# Side-chain preferences of a minibinder for the lactose-specific EIIA component

The target is the lactose-specific EIIA component of the phosphotransferase system (PTS) from Lactobacillales, part of a phosphate relay that drives sugar uptake. Its binding site is almost entirely helical and mixes hydrophobic side chains with several acidic ones. All structures here are computer models, and all effects on binding are predicted from them rather than measured.

Target sequence: MVDDSFNSEVQKIAMEIIAYSGDGRSKAFNALKCAEKGKFDEADKLIEESNTAIGKAHDVQSKMLVDEANGKLLPFSILTVHAQDHFMTSMLANDLIKEMIQMEKNHWIERNKFSHEKI

Starting binder, 80 residues: SNEPEIIMALLKAWFQALVDVADADDLDTGERHAERLHRLVSAVIAVSSSPRVRATMTKIRGKVENFLSFLRRAKAARNQ

Predicted starting complex, target first:
């Protein structure tokens, strides 16, 4: 009985992490697509939305870690490993895409130089 | 002169490899793609003449190494 309720809570936590992480990754990817088209204001807005979604995933994970430190150990399970995978890969995607957008901005600047801008 | 275009192509391949990690059905496939991530980011570091790009990509490579360590621990725990 107690173990079944505890497992249901772990499942809910893992699903929240997966959902927020996926939202963050999807928004970061769409930001890159906008940047490739030169729509940098839209890309920056989507990156902020990605940051927010990843922050929510982080908050859920941090709450789980505080519970573990207080002696509420969550069982190691394939679902919680899967949730950590999604969270860590979404953070990496956000970090990488921010750098790709910066490089895309620099690429646009270099093209404008070579396209014979006055002054 | 072609360096920014070469770096961007490597980073796009890197991003595709990251999507492949996220979509992987199993930890072995995920680890294989994450090792590809590491090789691709290392290639960007090797090619870039920009100290800022190298420093930024070195930090990201460190995060990829932490992720690889996590995946390897998860595989070990699965096999017990």
């Amino acid at each position: 009985m107690v173990d079944d309720s505890f497992n249901s809570e772990v499942q809910k936590i893992a699903m929240e992490i997966i959902a927020y992480s996926g939202d963050g990754r999807s928004k970061a990817f769409n930001a890159l697509k906008c940047a490739e088209k030169g729509k940098f204001d839209e890309a920056d807005k989507l990156i902020e939305e990605s940051n927010t979604a990843i922050g929510k995933a982080h908050d859920v994970q941090s709450k789980m870690l505080v519970d573990e430190a207080n002696g509420k150990l969550l069982p190691f399970s394939i679902l919680t490993v899967h949730a950590q995978d999604h969270f860590m890969t979404s953070m990496l995607a956000n970090d990488l895409i921010k750098e790709m957008i910066q490089m895309e901005k620099n690429h646009w600047i270099e093209r404008n130089k070579f396209s014979h801008e006055k002054i | 002169s072609n360096e920014p275009e070469i770096i961007m192509a490597l980073l796009k391949a890197w991003f595709q490899a990251l999507v492949d990690v996220a979509d992987a059905d199993d930890l072995d496939t995920g680890e294989r793609h994450a090792e590809r991530l590491h090789r691709l980011v290392s290639a960007v570091i090797a090619v870039s003449s920009s100290p800022r790009v190298r420093a930024t990509m070195t930090k990201i490579r460190g995060k990829v190494e932490n992720f690889l360590s996590f995946l390897r621990r998860a595989k070990a725990a699965r096999n017990q």

The site centres on the target's helical stretch from V81 to E104, flanked by R25, F29 and L32 on another helix and by F76 in a loop. Each variant is made from, and compared with, the best design so far, called the parent.

## Helices 1 and 3 along the helical site

Of the starting design and its L18V variant, the starting design is predicted to be the better binder by far. Binder L18, in helix 1, rests against target T89, L92 and A93. Valine is shorter and branches nearer the backbone, so it may fill this patch less well in this parent. The variant cannot be placed reliably on the target, leaving its contacts unknown.

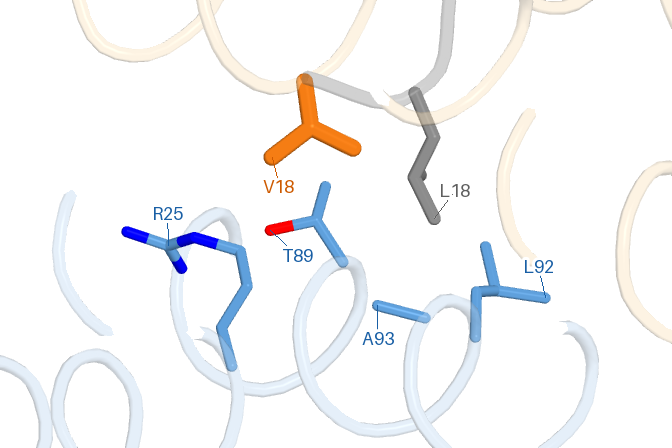
L18V overlaid on the parent's pose near target R25, T89, L92 and A93, with the old side chain gray, the new one orange and target residues blue. Only one of the repeated predictions is pictured each time, with dashes for its possible hydrogen bonds; the description keeps to bonds found in a majority of the models.

Variant K63H has lower predicted affinity than the parent. Binder K63, in helix 3, forms a salt bridge with target D95. Histidine is shorter and mostly uncharged at neutral pH, so loss of that pairing is a plausible cause, although the modelled complex is too uncertain to show it.

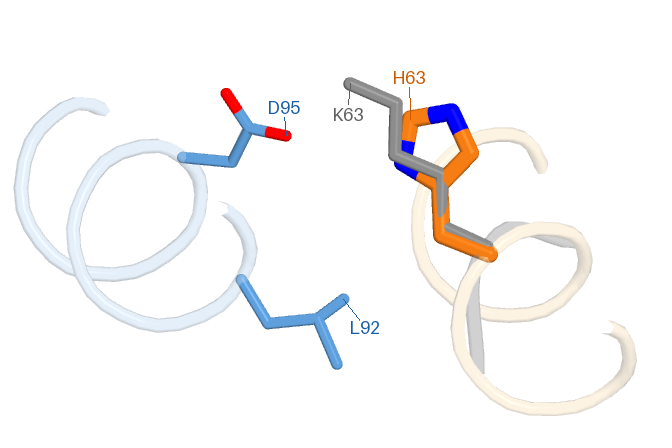
K63H overlaid on the parent's pose, with target L92 and D95.

With F70N on the binder, computed binding goes down. F70 projects from helix 3 onto target V81, Q84, D85 and M88. A small polar amide probably cannot replace the broad nonpolar face of the ring, and no dependable binding geometry emerges for the variant.

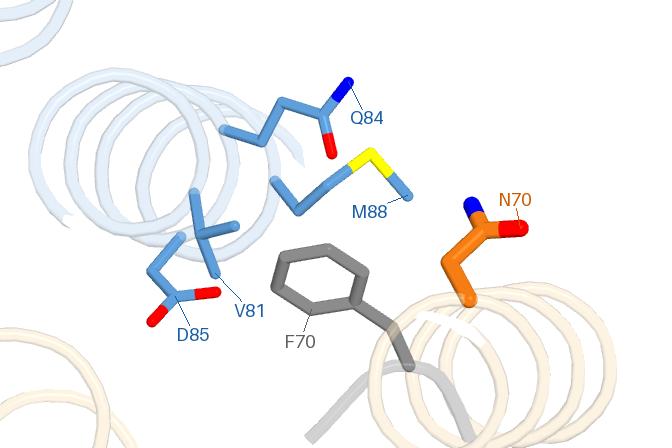
F70N with target V81, Q84, D85 and M88.

Together, A22S and F70R are predicted to impair binding. In the parent, A22 in helix 1 touches target R25. Serine adds polarity there, while arginine replaces the ring at binder position 70 with a flexible, charged chain. The variant's placement is uncertain, so nothing shows that arginine pairs with nearby target D85, and the loss cannot be assigned to either substitution.

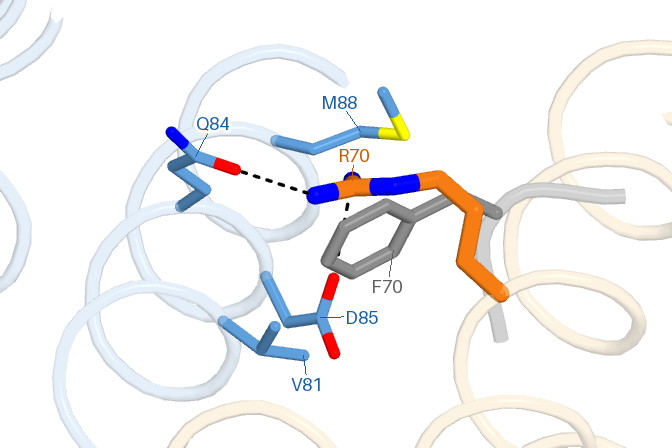
F70R with target V81, Q84, D85 and M88.

K63N is modelled as unfavorable for binding, and the complex is again poorly defined. Like histidine, asparagine lacks the reach and dependable positive charge of lysine. Both results suggest that the salt bridge to target D95 matters and that polarity alone does not replace it.

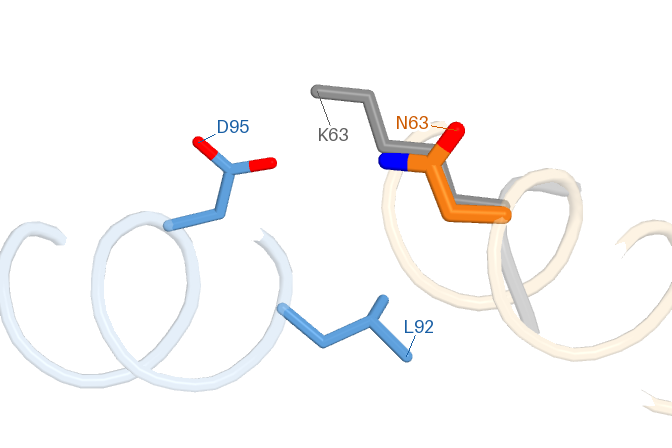
K63N overlaid on the parent's pose, with target L92 and D95.

Between the parent and the F70H variant, the prediction favors the parent. Histidine keeps an aromatic ring, but a smaller and more polar one, which presumably suits target V81 and M88 less well. The variant has no reliable bound structure against which to check this reading.

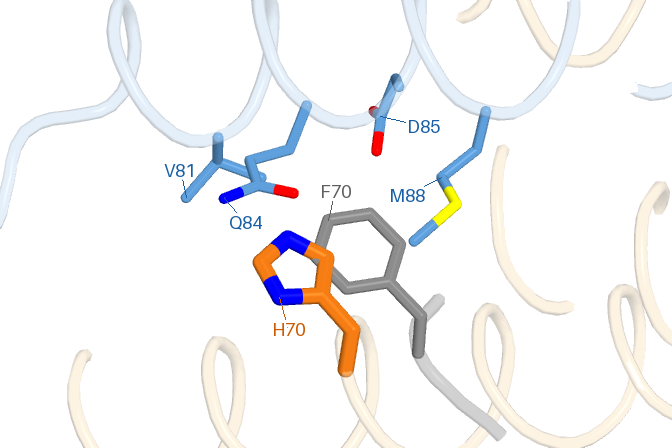
F70H with target V81, Q84, D85 and M88.

The computed affinity of variant T56V is lower than the parent's. Binder T56, in helix 3, lies against target E99. Valine is similar in size but exchanges a hydroxyl for a methyl group, which may be a poorer neighbour for a carboxylate. The parent shows no hydrogen bond to the target here, however, and the variant's contacts are unresolved, so the cause remains open.

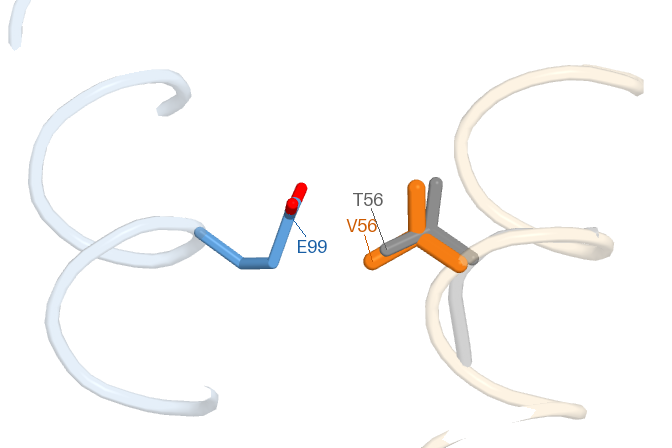
T56V overlaid on the parent's pose, with target E99.

Placing A22L on the binder reduces predicted binding. Leucine puts a much larger group where the helix 1 alanine meets target R25. It may fit awkwardly in this parent, but without a trustworthy model of the complex, crowding is only a conjecture.

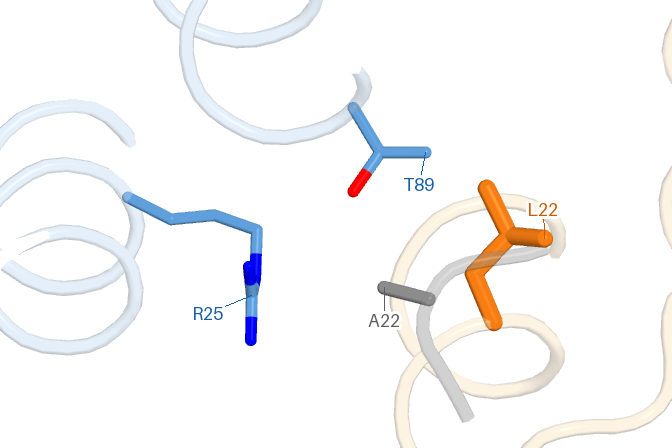
A22L with target R25 and T89.

F70A is expected to impair binding. Alanine removes the ring that covers the target between V81 and M88, and the variant finds no well-defined placement. Together with the earlier replacements, this suggests that binder position 70 needs bulk as well as nonpolar character. The starting design remains the parent.

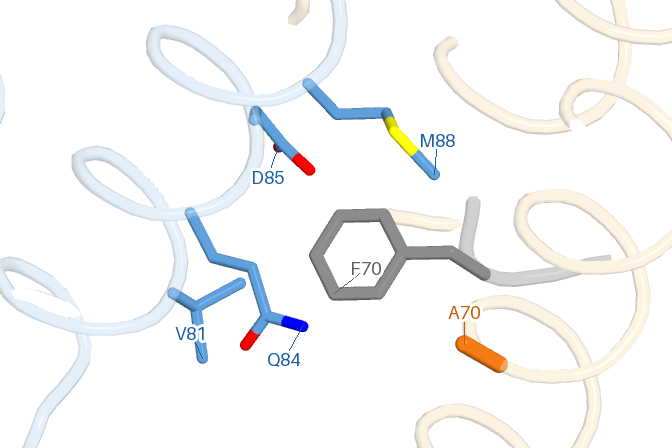
F70A with target V81, Q84, D85 and M88.

## Helix 2 and the middle of the interface

G30K is predicted to be favorable, and this variant becomes the parent. Binder G30, in helix 2, has no consistent contact with the target, whereas lysine lies against target D85 and forms a salt bridge with it. The charge pairing is a likely source of the gain, and replacing glycine may also steady the helix. Elsewhere, binder I60 gains contact with target D95, while binder M8 and T56 lose their contacts with target E104 and E99, respectively.

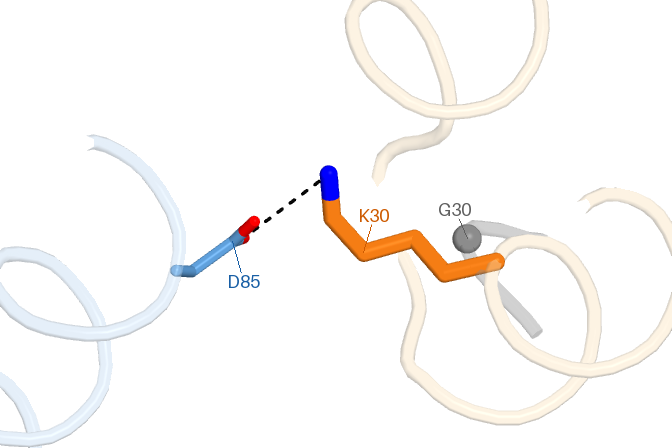
G30K with target D85.

When L18V is made in the parent carrying K30, the parent is again the better predicted binder. Valine still touches target T89 and A93 from helix 1 but no longer reaches L92. This supports the inference that leucine's extra length is useful in this background, and L18 is retained.

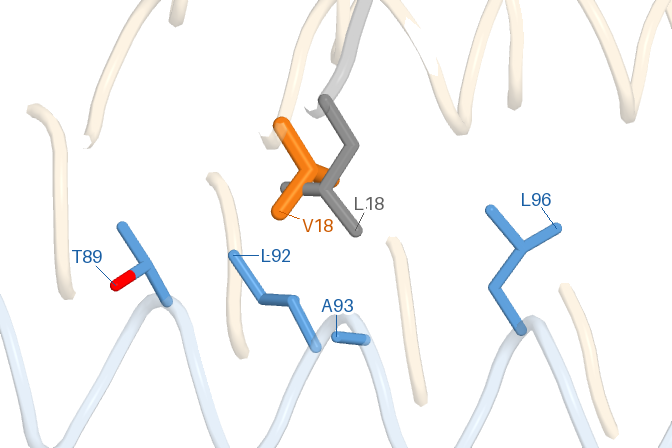
L18V with target T89, L92, A93 and L96.

Variant F15L has far higher predicted affinity than the parent and is carried forward. Binder F15, in helix 1, sits against target F29, L96 and I97. Leucine keeps these contacts and adds target M100. On helix 3, binder R73 and A74 also come into contact with target F76 and V81, respectively. The smaller, more adaptable side chain may fit this hydrophobic patch better than a rigid ring and let the whole binder settle more closely.

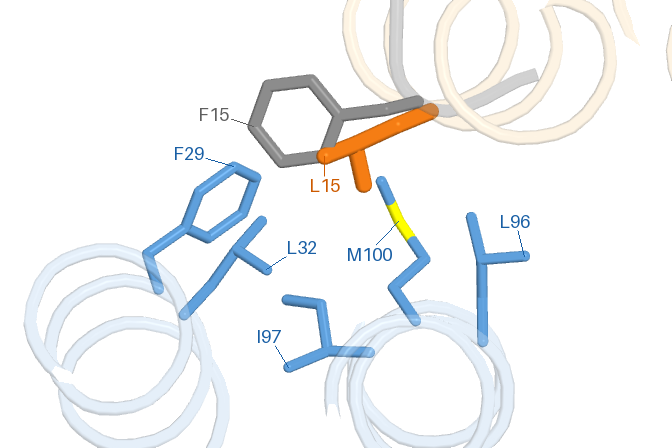
F15L with target F29, L32, L96, I97 and M100.

With F67L on the binder, modelled binding stays about level, and the parent is kept. Binder F67, in helix 3, spans target D85, M88 and T89, whereas leucine reaches only M88. Binder F70 and R73 also lose touch with target F76. Gains on helix 1 may compensate: binder K12 forms a salt bridge with target E36, and binder V19 and V21 meet target F29 and T89, respectively.

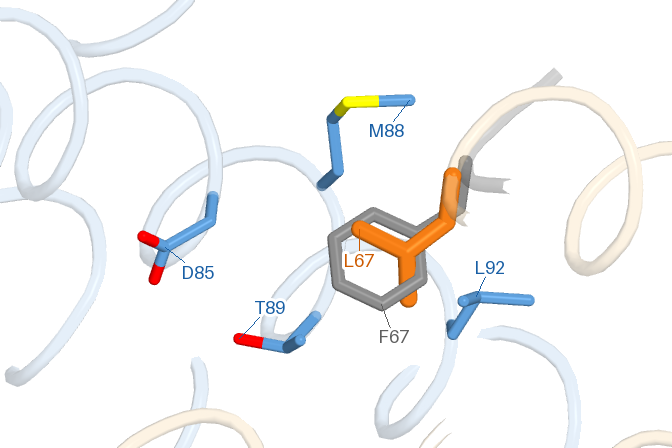
F67L with target D85, M88, T89 and L92.

W14A and V53Q together are predicted to improve binding, and both pass into the parent. In helix 1, binder W14 contacts target L92 and L96, while alanine keeps only L96. In helix 3, binder V53 merely grazes target E99, while glutamine lies against it and forms a hydrogen bond. Binder K12 and I60 gain contacts with target M100 and L96, respectively, and binder L11 and M57 lose theirs with target L96 and E99. The benefit could come from the hydrogen bond, the removal of a bulky ring, or both, since neither substitution is examined alone.

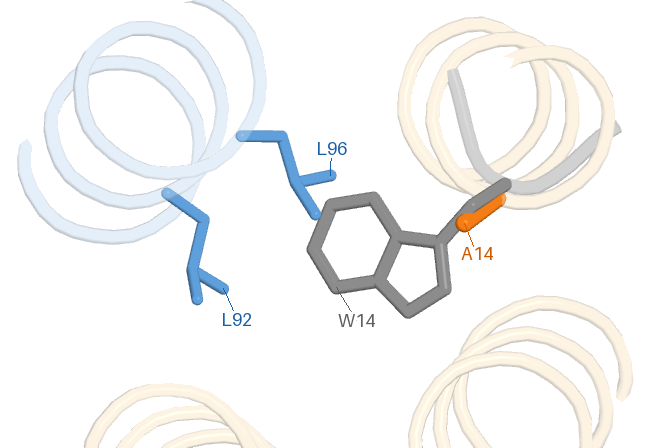
W14A with target L92 and L96.

## The flanks of the interface and adjoining positions

The combination of V21E and A22I has essentially no predicted effect and is not retained. In the parent, both helix 1 residues only brush target T89, and A22 also skims target R25. Isoleucine makes fuller contact with target R25, H86 and T89, but glutamate finds no lasting partner. Further along the helix, gains that include a salt bridge from binder K12 to target E36 may be offset by lost contacts with target M100, M103 and E104. A larger residue can thus be accommodated at binder position 22, at least in this context.

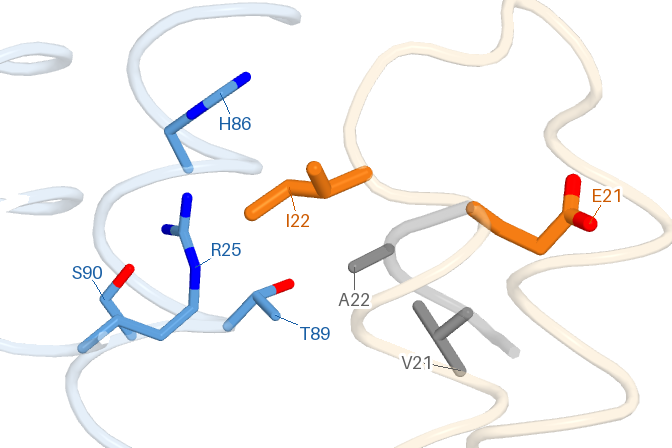
V21E and A22I with target R25, H86, T89 and S90.

Of the parent and the A74F variant, neither is predicted to bind appreciably better, so alanine stays. Both side chains reach from helix 3 to target F76 and V81. The ring recruits no new partner, and binder K30 loses its close packing against target D85, which may explain why the added bulk brings no benefit.

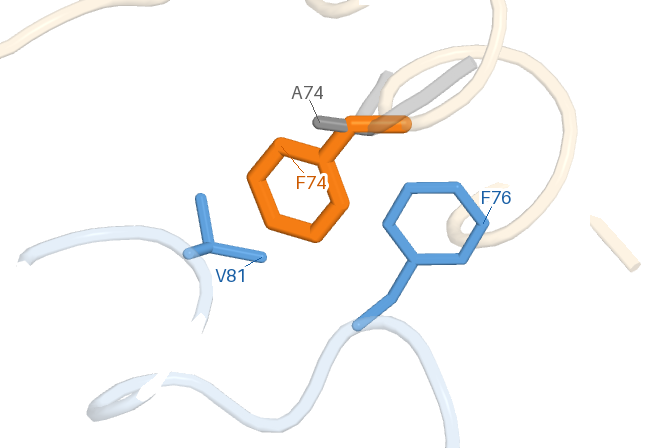
A74F with target F76 and V81.

The variant carrying L18V and F70W is similar to the parent in computed affinity and is not carried forward. Valine in helix 1 now keeps leucine's contacts with target T89, L92 and A93. Tryptophan in helix 3 keeps phenylalanine's with target F76, V81, Q84, D85 and M88, consistent with that patch accepting a large aromatic group. Binder V21 and A22 gain contact with target T89, while binder L15, F67 and A74 lose some packing. Either this parent tolerates valine better than earlier ones or tryptophan offsets its cost; the paired change cannot distinguish the two.

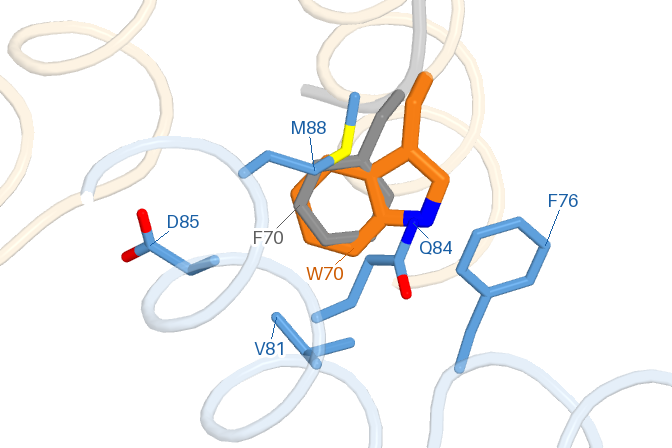
F70W with target F76, V81, Q84, D85 and M88.

With R52K and M57K on the binder, predicted binding is about unchanged, and the parent stands. Both positions lie in helix 3. Binder R52 forms a salt bridge with target E99 that K52 does not keep, but K57 forms one in its place, where methionine only skims target L96 and E99. Binder Q53 loses its hydrogen bond and packing with target E99, while binder L11 and I60 gain contact with that residue and binder L18 with target L96. The interactions appear to be redistributed with little net change.

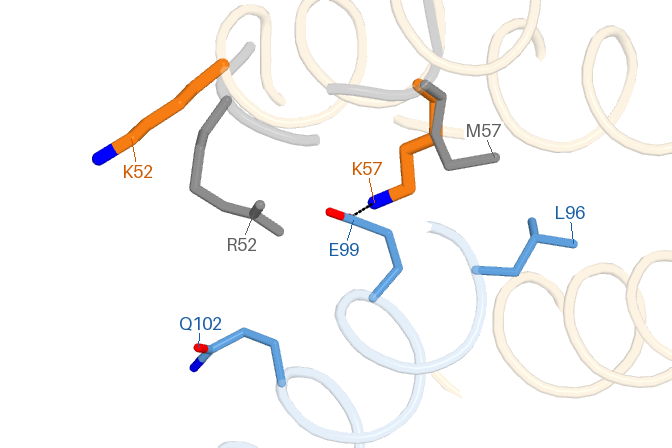
R52K and M57K with target L96, E99 and Q102.

## The whole interface

The best design overall carries W14A, F15L, G30K and V53Q. It is predicted to bind far better than the starting design, and its interface is modelled with confidence.

Final binder: SNEPEIIMALLKAALQALVDVADADDLDTKERHAERLHRLVSAVIAVSSSPRQRATMTKIRGKVENFLSFLRRAKAARNQ

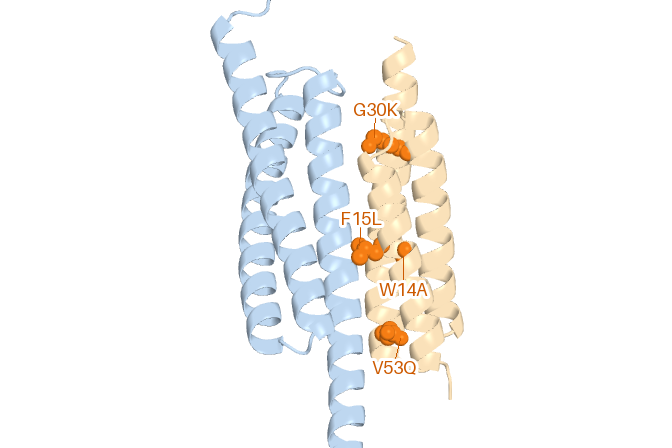
The whole final complex, with the target pale blue, the binder pale orange and the side chains that differ from the start shown as orange spheres.

The predictions favor an aliphatic face on binder helix 1. I7, M8 and L11 cover the target around M100 and M103, L15 fills the patch at target F29, L96 and I97, and L18 meets target T89, L92 and A93. Leucine is strongly preferred to phenylalanine at position 15 and is a safer choice than valine at position 18. On helix 3, position 70 is best given a large, mostly nonpolar aromatic side chain facing target V81 and M88, whereas position 67 accepts either phenylalanine or leucine.

Around this hydrophobic contact, the predictions favor long side chains that complement the target's acids: lysine at binder position 30 for D85, lysine at 63 for D95, and a positive residue near E99, supplied by binder R52. Glutamine at 53, also facing target E99, is favored jointly with alanine at 14. The changes to avoid in the binder are small or polar residues at 70, shorter neutral residues at 63 and, at least in the starting background, valine at 56 or leucine at 22. Added bulk that reaches no new target surface, as at position 74, brings no predicted gain.